Designing a nanobody against a UPF0033 domain-containing protein

The site on this UPF0033 domain-containing protein, from the Terrabacteria group, posed a problem of mixed chemistry. Its largely helical surface placed leucine, methionine and proline beside asparagines and charged side chains. Covering nonpolar groups is generally favorable, but taking water away from polar groups is costly unless they find new partners, and a binder here faced both at once.

Target sequence: MAEVDVRGFSCPVPLMRTKKALESDPEKITVLVDSGTAKANVVNLLKDSSYQVTVEETAEGWTITGTKS

Starting nanobody: EVQLLESGGGEVQPGGSLRLSCAASGFTLSNYLMSWYRQAPGKQREWVSIILSAGSTFYAESVKGRFTISRDNAKNTLYLQMSSLRAEDTAVYYCARVDVSDDGGGYDTYTYWGQGTLVTVKP

Computed backbone of the complex, before any changes:
Amino acid sequence: MAEVDVRGFSCPVPLMRTKKALESDPEKITVLVDSGTAKANVVNLLKDSSYQVTVEETAEGWTITGTKS
Amino acid sequence: EVQLLESGGGEVQPGGSLRLSCAASGFTLSNYLMSWYRQAPGKQREWVSIILSAGSTFYAESVKGRFTISRDNAKNTLYLQMSSLRAEDTAVYYCARVDVSDDGGGYDTYTYWGQGTLVTVKP
């Protein structure tokens, strides 16, 4: 299980840190973002990595959760 | 030794197209995160696009749908195809290899920059 908080960072940092966390091949990964661009890019990265993706909107942005299919 | 050499910049009319090239030497381009950045005069350098080693591509919102990042692994060359160019796209464009530091959870990076190629979109 991995958790990545990248609120406050500009692309490509959200992508790079999420990619790094995926190196451990986690069963579940949670990514916190605060921009629409980061949300879209992280969702696409997780889908490209074969995760099932859910997104929850929060007061500060979005919580993106990937679980292995 | 890592070297990146950009080319293909120039003047173009609004709505026009250009293709930028970045010839890489000293490393195998497809093994790394490769990116384009740009810097307009008096502004901070901003990210444009990235291609991951596996081939997935991502874009800044301001260029999505107009720019395409690609590579030719046989030529060890990174490309940026730009179309529907606008005056706000005027900048020096930099090719970059971005190495992720092991420190700090991969936040800090080493970035190898080319010298840049100027793109001017006439007003």
């Amino acid at each position: 299980m991995a958790e990545v908080d990248v609120r406050g960072f500009s692309c490509p940092v959200p992508l790079m840190r999420t990619k790094k966390a995926l190196e451990s091949d986690p069963e579940k990964i949670t990514v916190l973002v605060d921009s629409g661009t980061a949300k879209a890019n992280v969702v696409n990265l997780l889908k490209d990595s074969s995760y099932q993706v859910t997104v929850e909107e929060t007061a500060e942005g979005w919580t993106i959760t990937g679980t292995k299919s | 030794e890592v070297q990146l050499l950009e080319s293909g910049g120039g003047e173009v009319q609004p709505g026009g197209s250009l293709r930028l090239s970045c010839a890489a030497s000293g490393f195998t381009l497809s093994n790394y995160l490769m990116s384009w950045y740009r810097q307009a005069p008096g502004k901070q350098r901003e990210w444009v696009s990235i291609i991951l080693s596996a081939g997935s591509t991502f874009y800044a919102e301001s260029v999505k749908g107009r720019f395409t990042i690609s590579r030719d692994n046989a030529k060890n060359t990174l490309y940026l195809q730009m179309s529907s160019l606008r005056a706000e796209d005027t900048a020096v464009y930099y090719c970059a290899r971005v190495d992720v530091s092991d420190d700090g959870g991969g936040y800090d990076t080493y970035t190898y920059w080319g010298q840049g190629t100027l793109v001017t979109v006439k007003p």

Every structure and binding outcome described here was computed, not measured. Numbering runs sequentially along each chain and follows no antibody scheme.

In the starting model, binder Leu33 in CDR1 and Val98, Val100 and Thr109 in CDR3 surrounded target Met16. In CDR2, Leu52 lay against target Lys19, Ser56 hydrogen-bonded to target Asp48, and Phe58 covered target Leu15, Asn41, Asn44 and Leu45. Framework Trp47 met target Cys11 and Pro12, while binder Asp102 and Tyr107 reached target Lys20 and Arg17, respectively. Each trial made replacements in the best nanobody so far, called the parent, and was compared with it.

1. Leu33Phe/Leu52Phe gave higher predicted affinity. Binder position 33 stayed against target Met16, while Phe52 added target Leu15 and Leu45 to the existing Lys19 contact. Binder Trp47 also reached target Leu15. The ring at 52 probably covered nonpolar surface beyond the reach of leucine, although this trial did not separate the replacements. Both were kept.

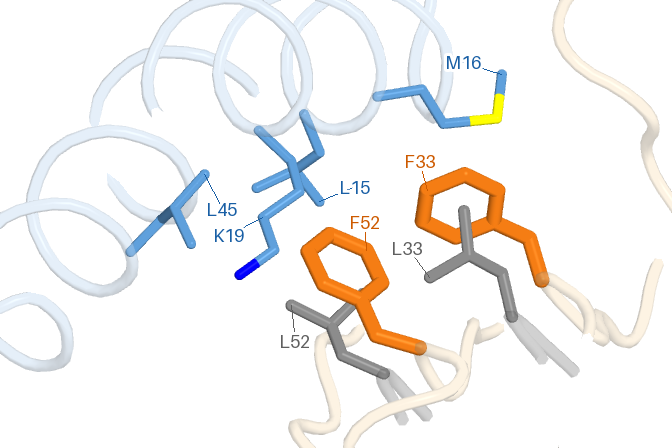
Leu52Phe and Leu33Phe beside target Leu15, Met16, Lys19 and Leu45, with old side chains gray, new ones orange and target residues blue. Dashes in these pictures mark polar contacts in a single prediction; only those that persist from model to model count as bonds in the text.

2. With Val100Leu, predicted affinity was higher. Valine had touched only target Met16, whereas leucine also reached target Arg17 and Lys20. Arginine and lysine carry their charges on hydrocarbon stems, which plausibly offered the longer side chain more packing surface. Leu100 entered the parent.

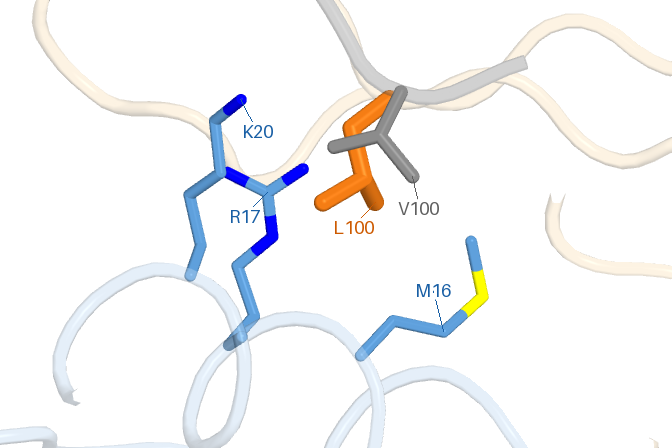
Val100Leu with target Met16, Arg17 and Lys20.

3. Phe52Leu lowered predicted affinity. Leucine kept target Lys19 but lost Leu15 and Leu45, and a new contact between binder Tyr107 and target Val13 evidently did not compensate. This reversal isolated position 52 and supported the idea that its ring helped by spanning the two target leucines. Phe52 stayed.

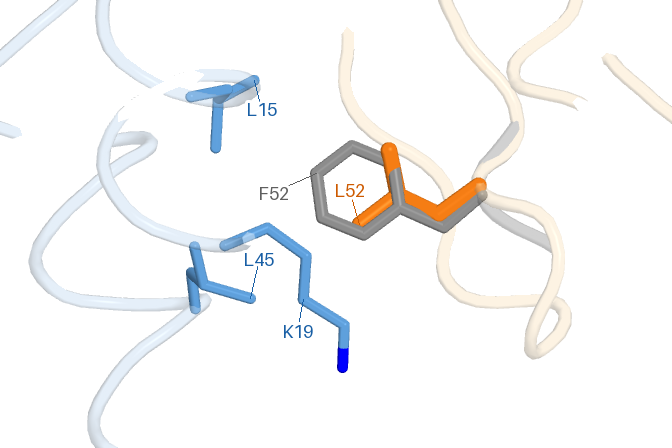
Phe52Leu with target Leu15, Lys19 and Leu45.

4. Phe58Tyr/Gly106Asp left predicted affinity about the same. Tyr58 gained a hydrogen bond to target Asp48 but lost target Asn41. In CDR3, Asp106 exchanged glycine's backbone hydrogen bond to target Arg17 for packing and a salt bridge. Binder Tyr107 moved from target Arg17 to Lys20 and Glu23, while binder Ile50 and Leu100 lost target Pro12 and Met16, respectively. Polar gains may have been offset by lost packing, and neither replacement was kept.

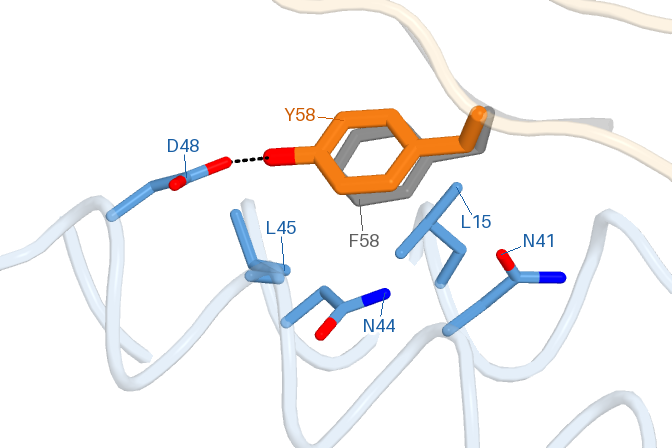
Phe58Tyr with target Leu15, Asn41, Asn44, Leu45 and Asp48.

5. Predicted affinity was far lower with Phe58Asn. The variant could not be placed reliably on the target, so its contacts were unknown. A small polar amide probably could not substitute for a ring that had covered target Leu15, Asn41, Asn44 and Leu45. The parent was retained.

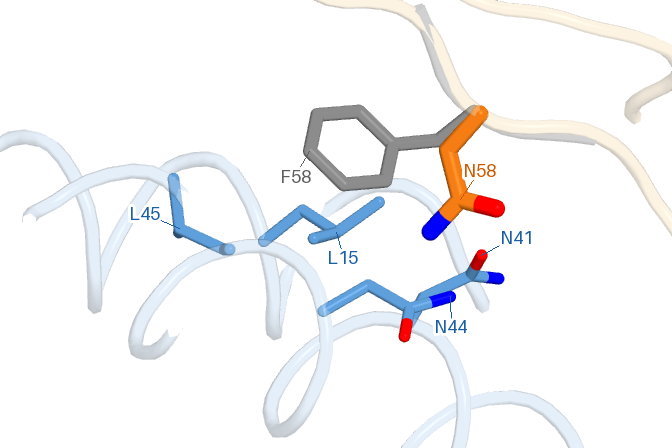
Phe58Asn laid onto the parent's pose, with target Leu15, Asn41, Asn44 and Leu45.

6. Tyr59Phe/Tyr107Arg made little difference to predicted affinity and was set aside. Position 59 in CDR2 hydrogen-bonded to target Asn41 through its backbone, and that bond survived removal of the hydroxyl. Arg107 remained against target Phe9 but lost tyrosine's contact with target Arg17 and its hydrogen bond to the backbone of target Asp5, suggesting that these contributed little overall.

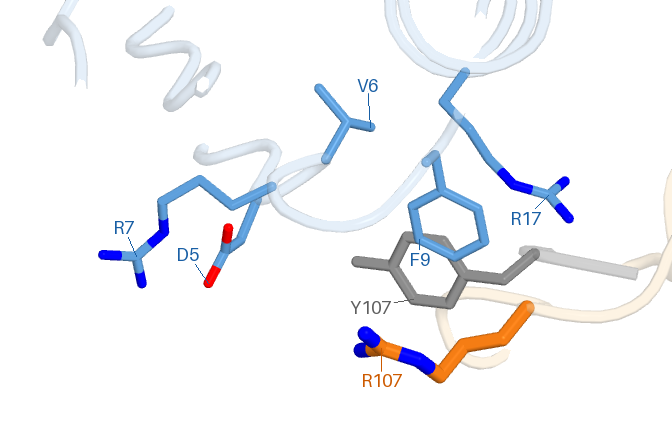
Tyr107Arg with target Asp5, Val6, Arg7, Phe9 and Arg17.

7. Ile50Tyr/Val98Leu produced much lower predicted affinity and was discarded. In the parent, Ile50 in CDR2 had rested on target Pro12 and Met16, and Val98 on the same methionine. The variant yielded no dependable binding geometry. Enlarging both side chains may have crowded this patch, but neither could be blamed individually from this trial.

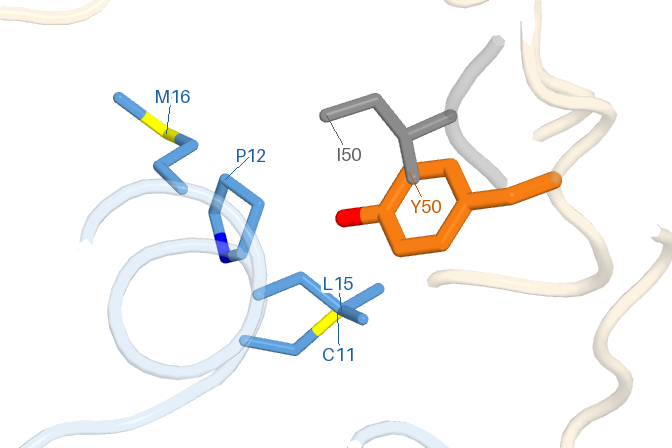
Ile50Tyr with target Cys11, Pro12, Leu15 and Met16.

8. After Phe33Leu/Ser56Lys, predicted affinity was lower. Phe33 had lain against target Met16 and Lys19, whereas leucine held no lasting contact. Ser56 had no stable partner in this parent, and lysine gained a hydrogen bond to target Asn44 and contact with target Asp48. Losing the ring may have outweighed those gains, though lysine could have carried its own cost. Neither was adopted.

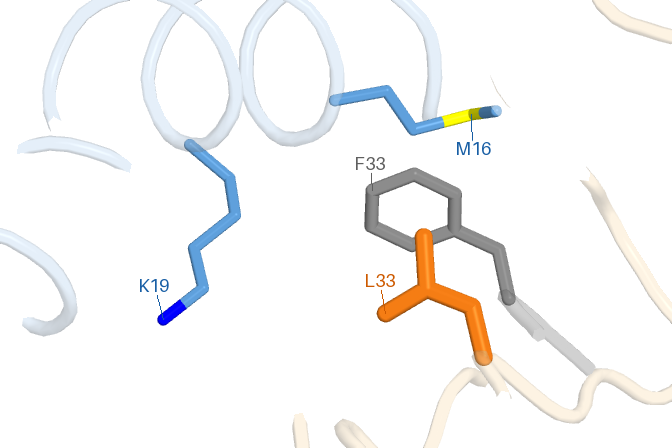
Phe33Leu with target Met16 and Lys19.

9. Phe52Asp/Ser56Tyr lowered predicted affinity. Asp52 formed a salt bridge with target Lys19 but gave up target Leu15 and Leu45, while Tyr56 settled against target Asp48 and hydrogen-bonded to its backbone. The new polar bonds apparently did not repay the lost nonpolar cover, consistent with trial 3. The parent stood.

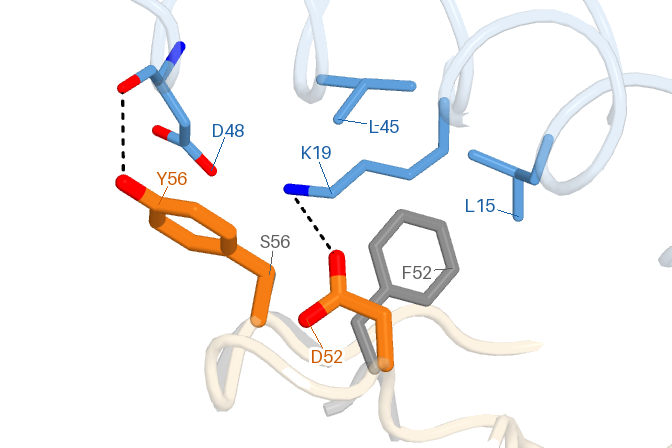
Phe52Asp and Ser56Tyr with target Leu15, Lys19, Leu45 and Asp48.

10. For Phe52Tyr/Tyr59Leu, predicted affinity was far lower, and the pair was dropped. No trustworthy model of the complex emerged, so contacts could not explain the loss. A hydroxyl at 52 might have been poorly accommodated beside target Leu15 and Leu45, or leucine at 59 might have disturbed the backbone that bonded to target Asn41.

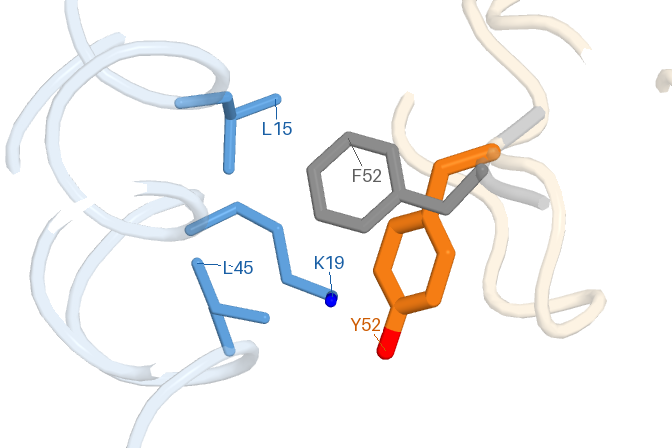
Phe52Tyr with target Leu15, Lys19 and Leu45.

11. Tyr59Phe/Tyr107Asp left predicted affinity essentially unchanged. Phe59 preserved the backbone bond to target Asn41. Asp107 stayed against target Phe9 and Arg17, gaining a salt bridge to the latter but losing the bond to target Asp5. Charge pairing competes with hydration, which may explain the lack of benefit. The parent was kept.

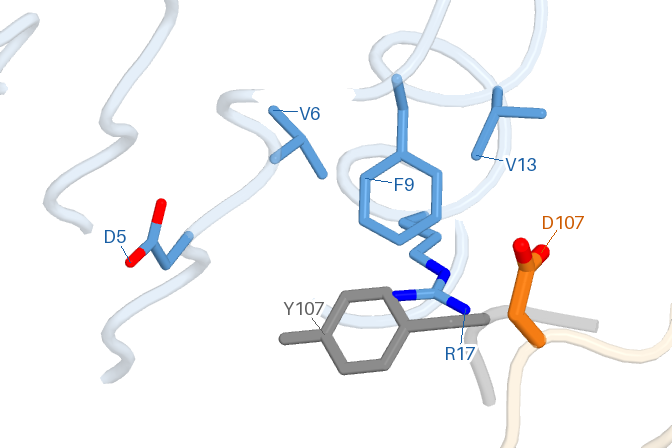
Tyr107Asp with target Asp5, Val6, Phe9, Val13 and Arg17.

12. Thr28Ser/Val98Leu raised predicted affinity, and both were carried forward. Position 28 in CDR1 had no persistent target contact before or after, while Leu98 added target Pro12 to valine's contact with Met16. Longer nonpolar reach was the likelier cause, though it was not isolated. The result also cast suspicion on Tyr50, alone or combined with Leu98, in trial 7.

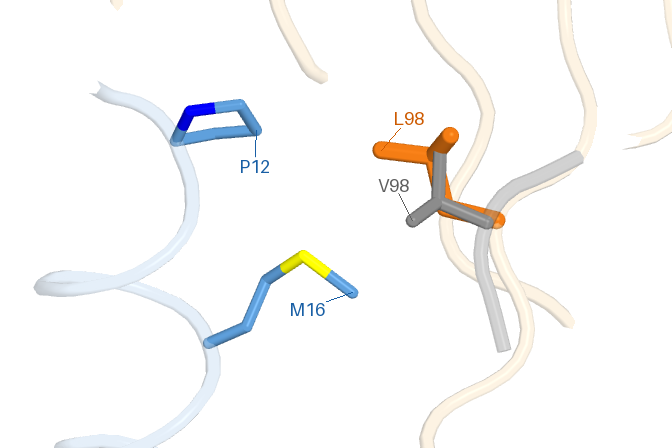
Val98Leu with target Pro12 and Met16.

13. Predicted affinity fell sharply with Phe33Leu/Ile50Met/Tyr107Asp. Leu33 kept target Met16 but lost Lys19, and Met50 kept target Pro12 but exchanged Met16 for Leu15. Asp107 replaced packing and a backbone bond to target Arg17 with a salt bridge. Binder Asp102 also paired with target Lys20, and binder Trp47 reached target Leu15. A poorer fit around target Met16 and Lys19 may have outweighed these additions. None of the replacements was kept.

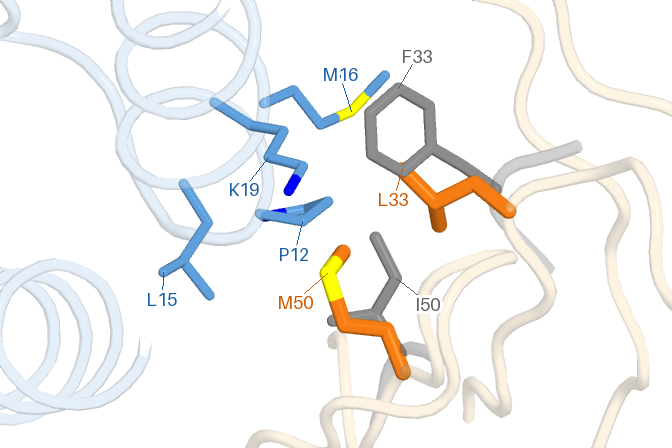
Ile50Met and Phe33Leu with target Pro12, Leu15, Met16 and Lys19.

14. Ser56Asn/Thr109Leu gave higher predicted affinity and became the parent. Asn56 made only glancing contact with target Asp48, where serine had made no steady one. Thr109 had merely brushed target Val13 and Met16, but leucine packed against the methionine. A nonpolar neighbor plausibly suited that side chain better, although Asn56 may have contributed.

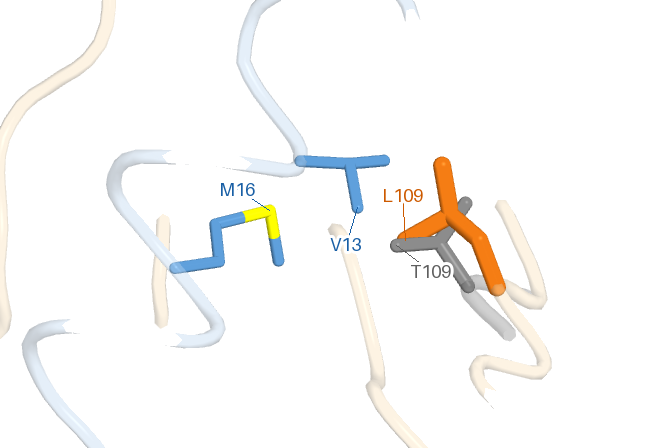
Thr109Leu with target Val13 and Met16.

15. With Ala54Val, predicted affinity stayed about level. Both residues at this CDR2 position only grazed target Lys19, so the added carbons probably buried little surface. Alanine remained.

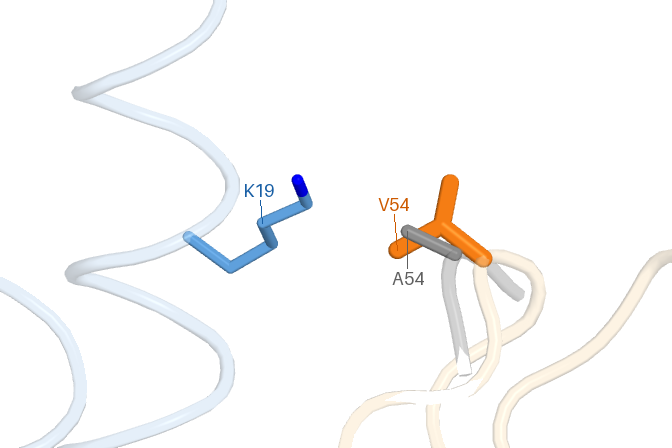
Ala54Val with target Lys19.

16. Leu98Trp/Leu109Ala made predicted affinity much lower and was rejected. Trp98 still touched target Pro12 and Met16, but Ala109 no longer reached the methionine. Binder Ile50, Phe52 and Leu100 also lost target Met16, Leu15 and Arg17, respectively. The bulky indole may have displaced its neighbors while alanine left a gap.

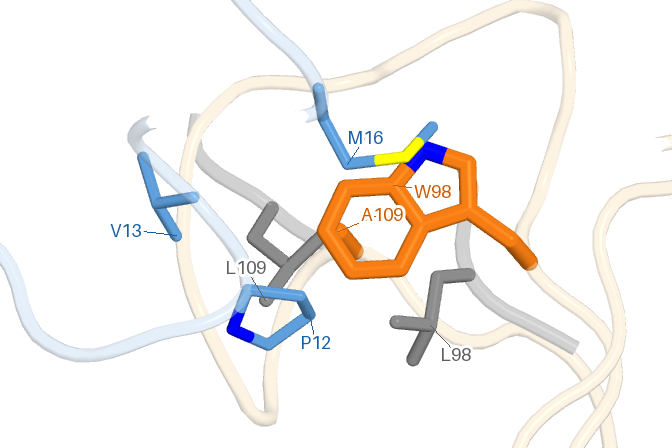
Leu98Trp and Leu109Ala with target Pro12, Val13 and Met16.

17. Leu100Ile/Tyr107Asp/Leu109Gly resulted in lower predicted affinity. Ile100 preserved contact with target Met16 and Arg17, but Asp107 lost target Phe9 and scarcely reached Arg17. Gly109 gave up target Met16, and binder Leu98 lost target Pro12. Removing the side chain at 109 was a plausible cause, in line with trials 14 and 16, though none tested that position alone. The parent was unchanged.

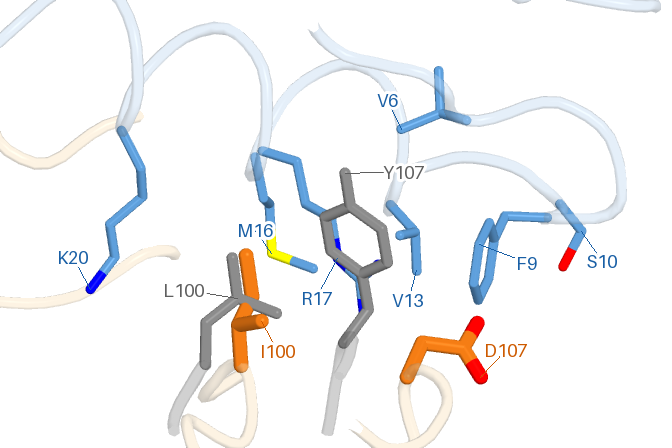
Leu100Ile and Tyr107Asp with target Val6, Phe9, Ser10, Val13, Met16, Arg17 and Lys20.

18. Under Phe58Ser/Tyr59Glu/Tyr107Asp, predicted affinity was far lower. Ser58 only skimmed target Leu15 and Asn41 and lost Asn44 and Leu45, while Glu59 lost the backbone bond to target Asn41. Asp107 left target Phe9 and formed a salt bridge with Arg17. Given trial 5, removing the ring at 58 probably accounted for much of the drop. The variant was discarded.

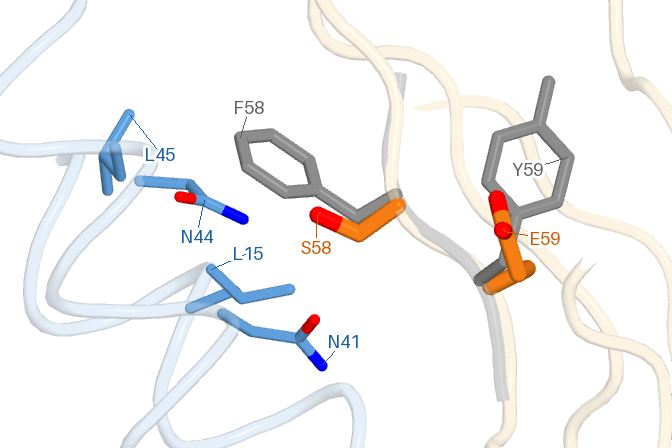
Phe58Ser and Tyr59Glu with target Leu15, Asn41, Asn44 and Leu45.

19. Phe58Tyr/Leu100Trp/Thr111Val brought higher predicted affinity, and all three were kept. Tyr58 hydrogen-bonded to target Asp48 and, unlike in trial 4, preserved all of the ring's packing partners. Trp100 covered target Met16, Arg17 and Lys20, the last of which leucine had not reached in this parent. Position 111 in CDR3 remained without a steady contact. Binder Tyr107 gained a backbone bond to target Arg17, while binder Leu98 lost target Pro12. Broader cover and added hydrogen bonding may both have helped, but their shares were unresolved.

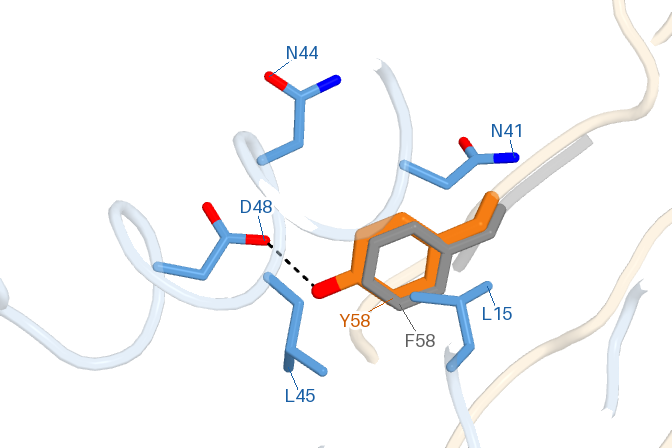
Phe58Tyr beside target Leu15, Asn41, Asn44, Leu45 and Asp48.

The design from trial 19 was the best overall, with a confidently modelled interface and far higher predicted affinity than the starting nanobody. It differed from the start by Thr28Ser/Leu33Phe/Leu52Phe/Ser56Asn/Phe58Tyr/Val98Leu/Val100Trp/Thr109Leu/Thr111Val.

Final sequence: EVQLLESGGGEVQPGGSLRLSCAASGFSLSNYFMSWYRQAPGKQREWVSIIFSAGNTYYAESVKGRFTISRDNAKNTLYLQMSSLRAEDTAVYYCARLDWSDDGGGYDLYVYWGQGTLVTVKP

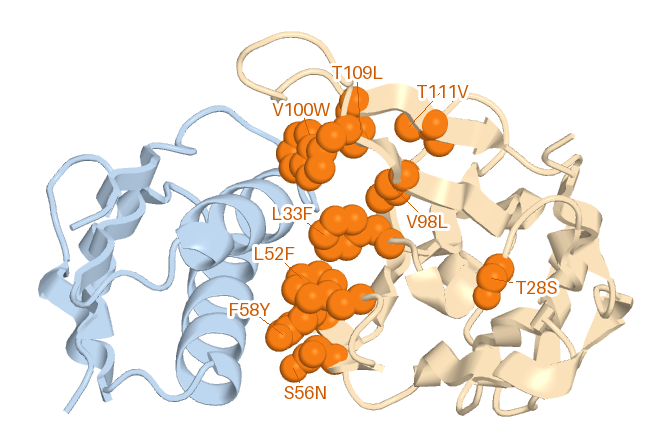
The whole final complex, with the target pale blue, the binder pale orange and side chains that differ from the start as orange spheres.

The predictions favored a binder that enclosed target Met16 in fitted nonpolar side chains: phenylalanine at 33, isoleucine at 50, leucine at 98 and 109, and leucine or tryptophan at 100, extending toward target Arg17 and Lys20. They also favored aromatic rings over target Leu15 and Leu45, with phenylalanine at 52 and phenylalanine or tyrosine at 58. Single replacements supported Phe52, Phe58 and Leu100 directly, while the other preferences were inferred from combinations. Around this core, binder Trp47 covered target Cys11 and Pro12, binder Asn56 and Tyr58 hydrogen-bonded to target Asp48, and the backbone at binder positions 59 and 107 bonded to target Asn41 and Arg17.

The predictions disfavored small polar residues at 58 and loss of the ring at 52. Less certainly, they disfavored shrinking 33 or 109, replacing Ile50, or placing tyrosine at 52 or tryptophan at 98. No variant that added a salt bridge improved predicted affinity. Despite the charges on this site, the predictions favored close nonpolar packing first, with polar bonds added where they left that packing largely intact.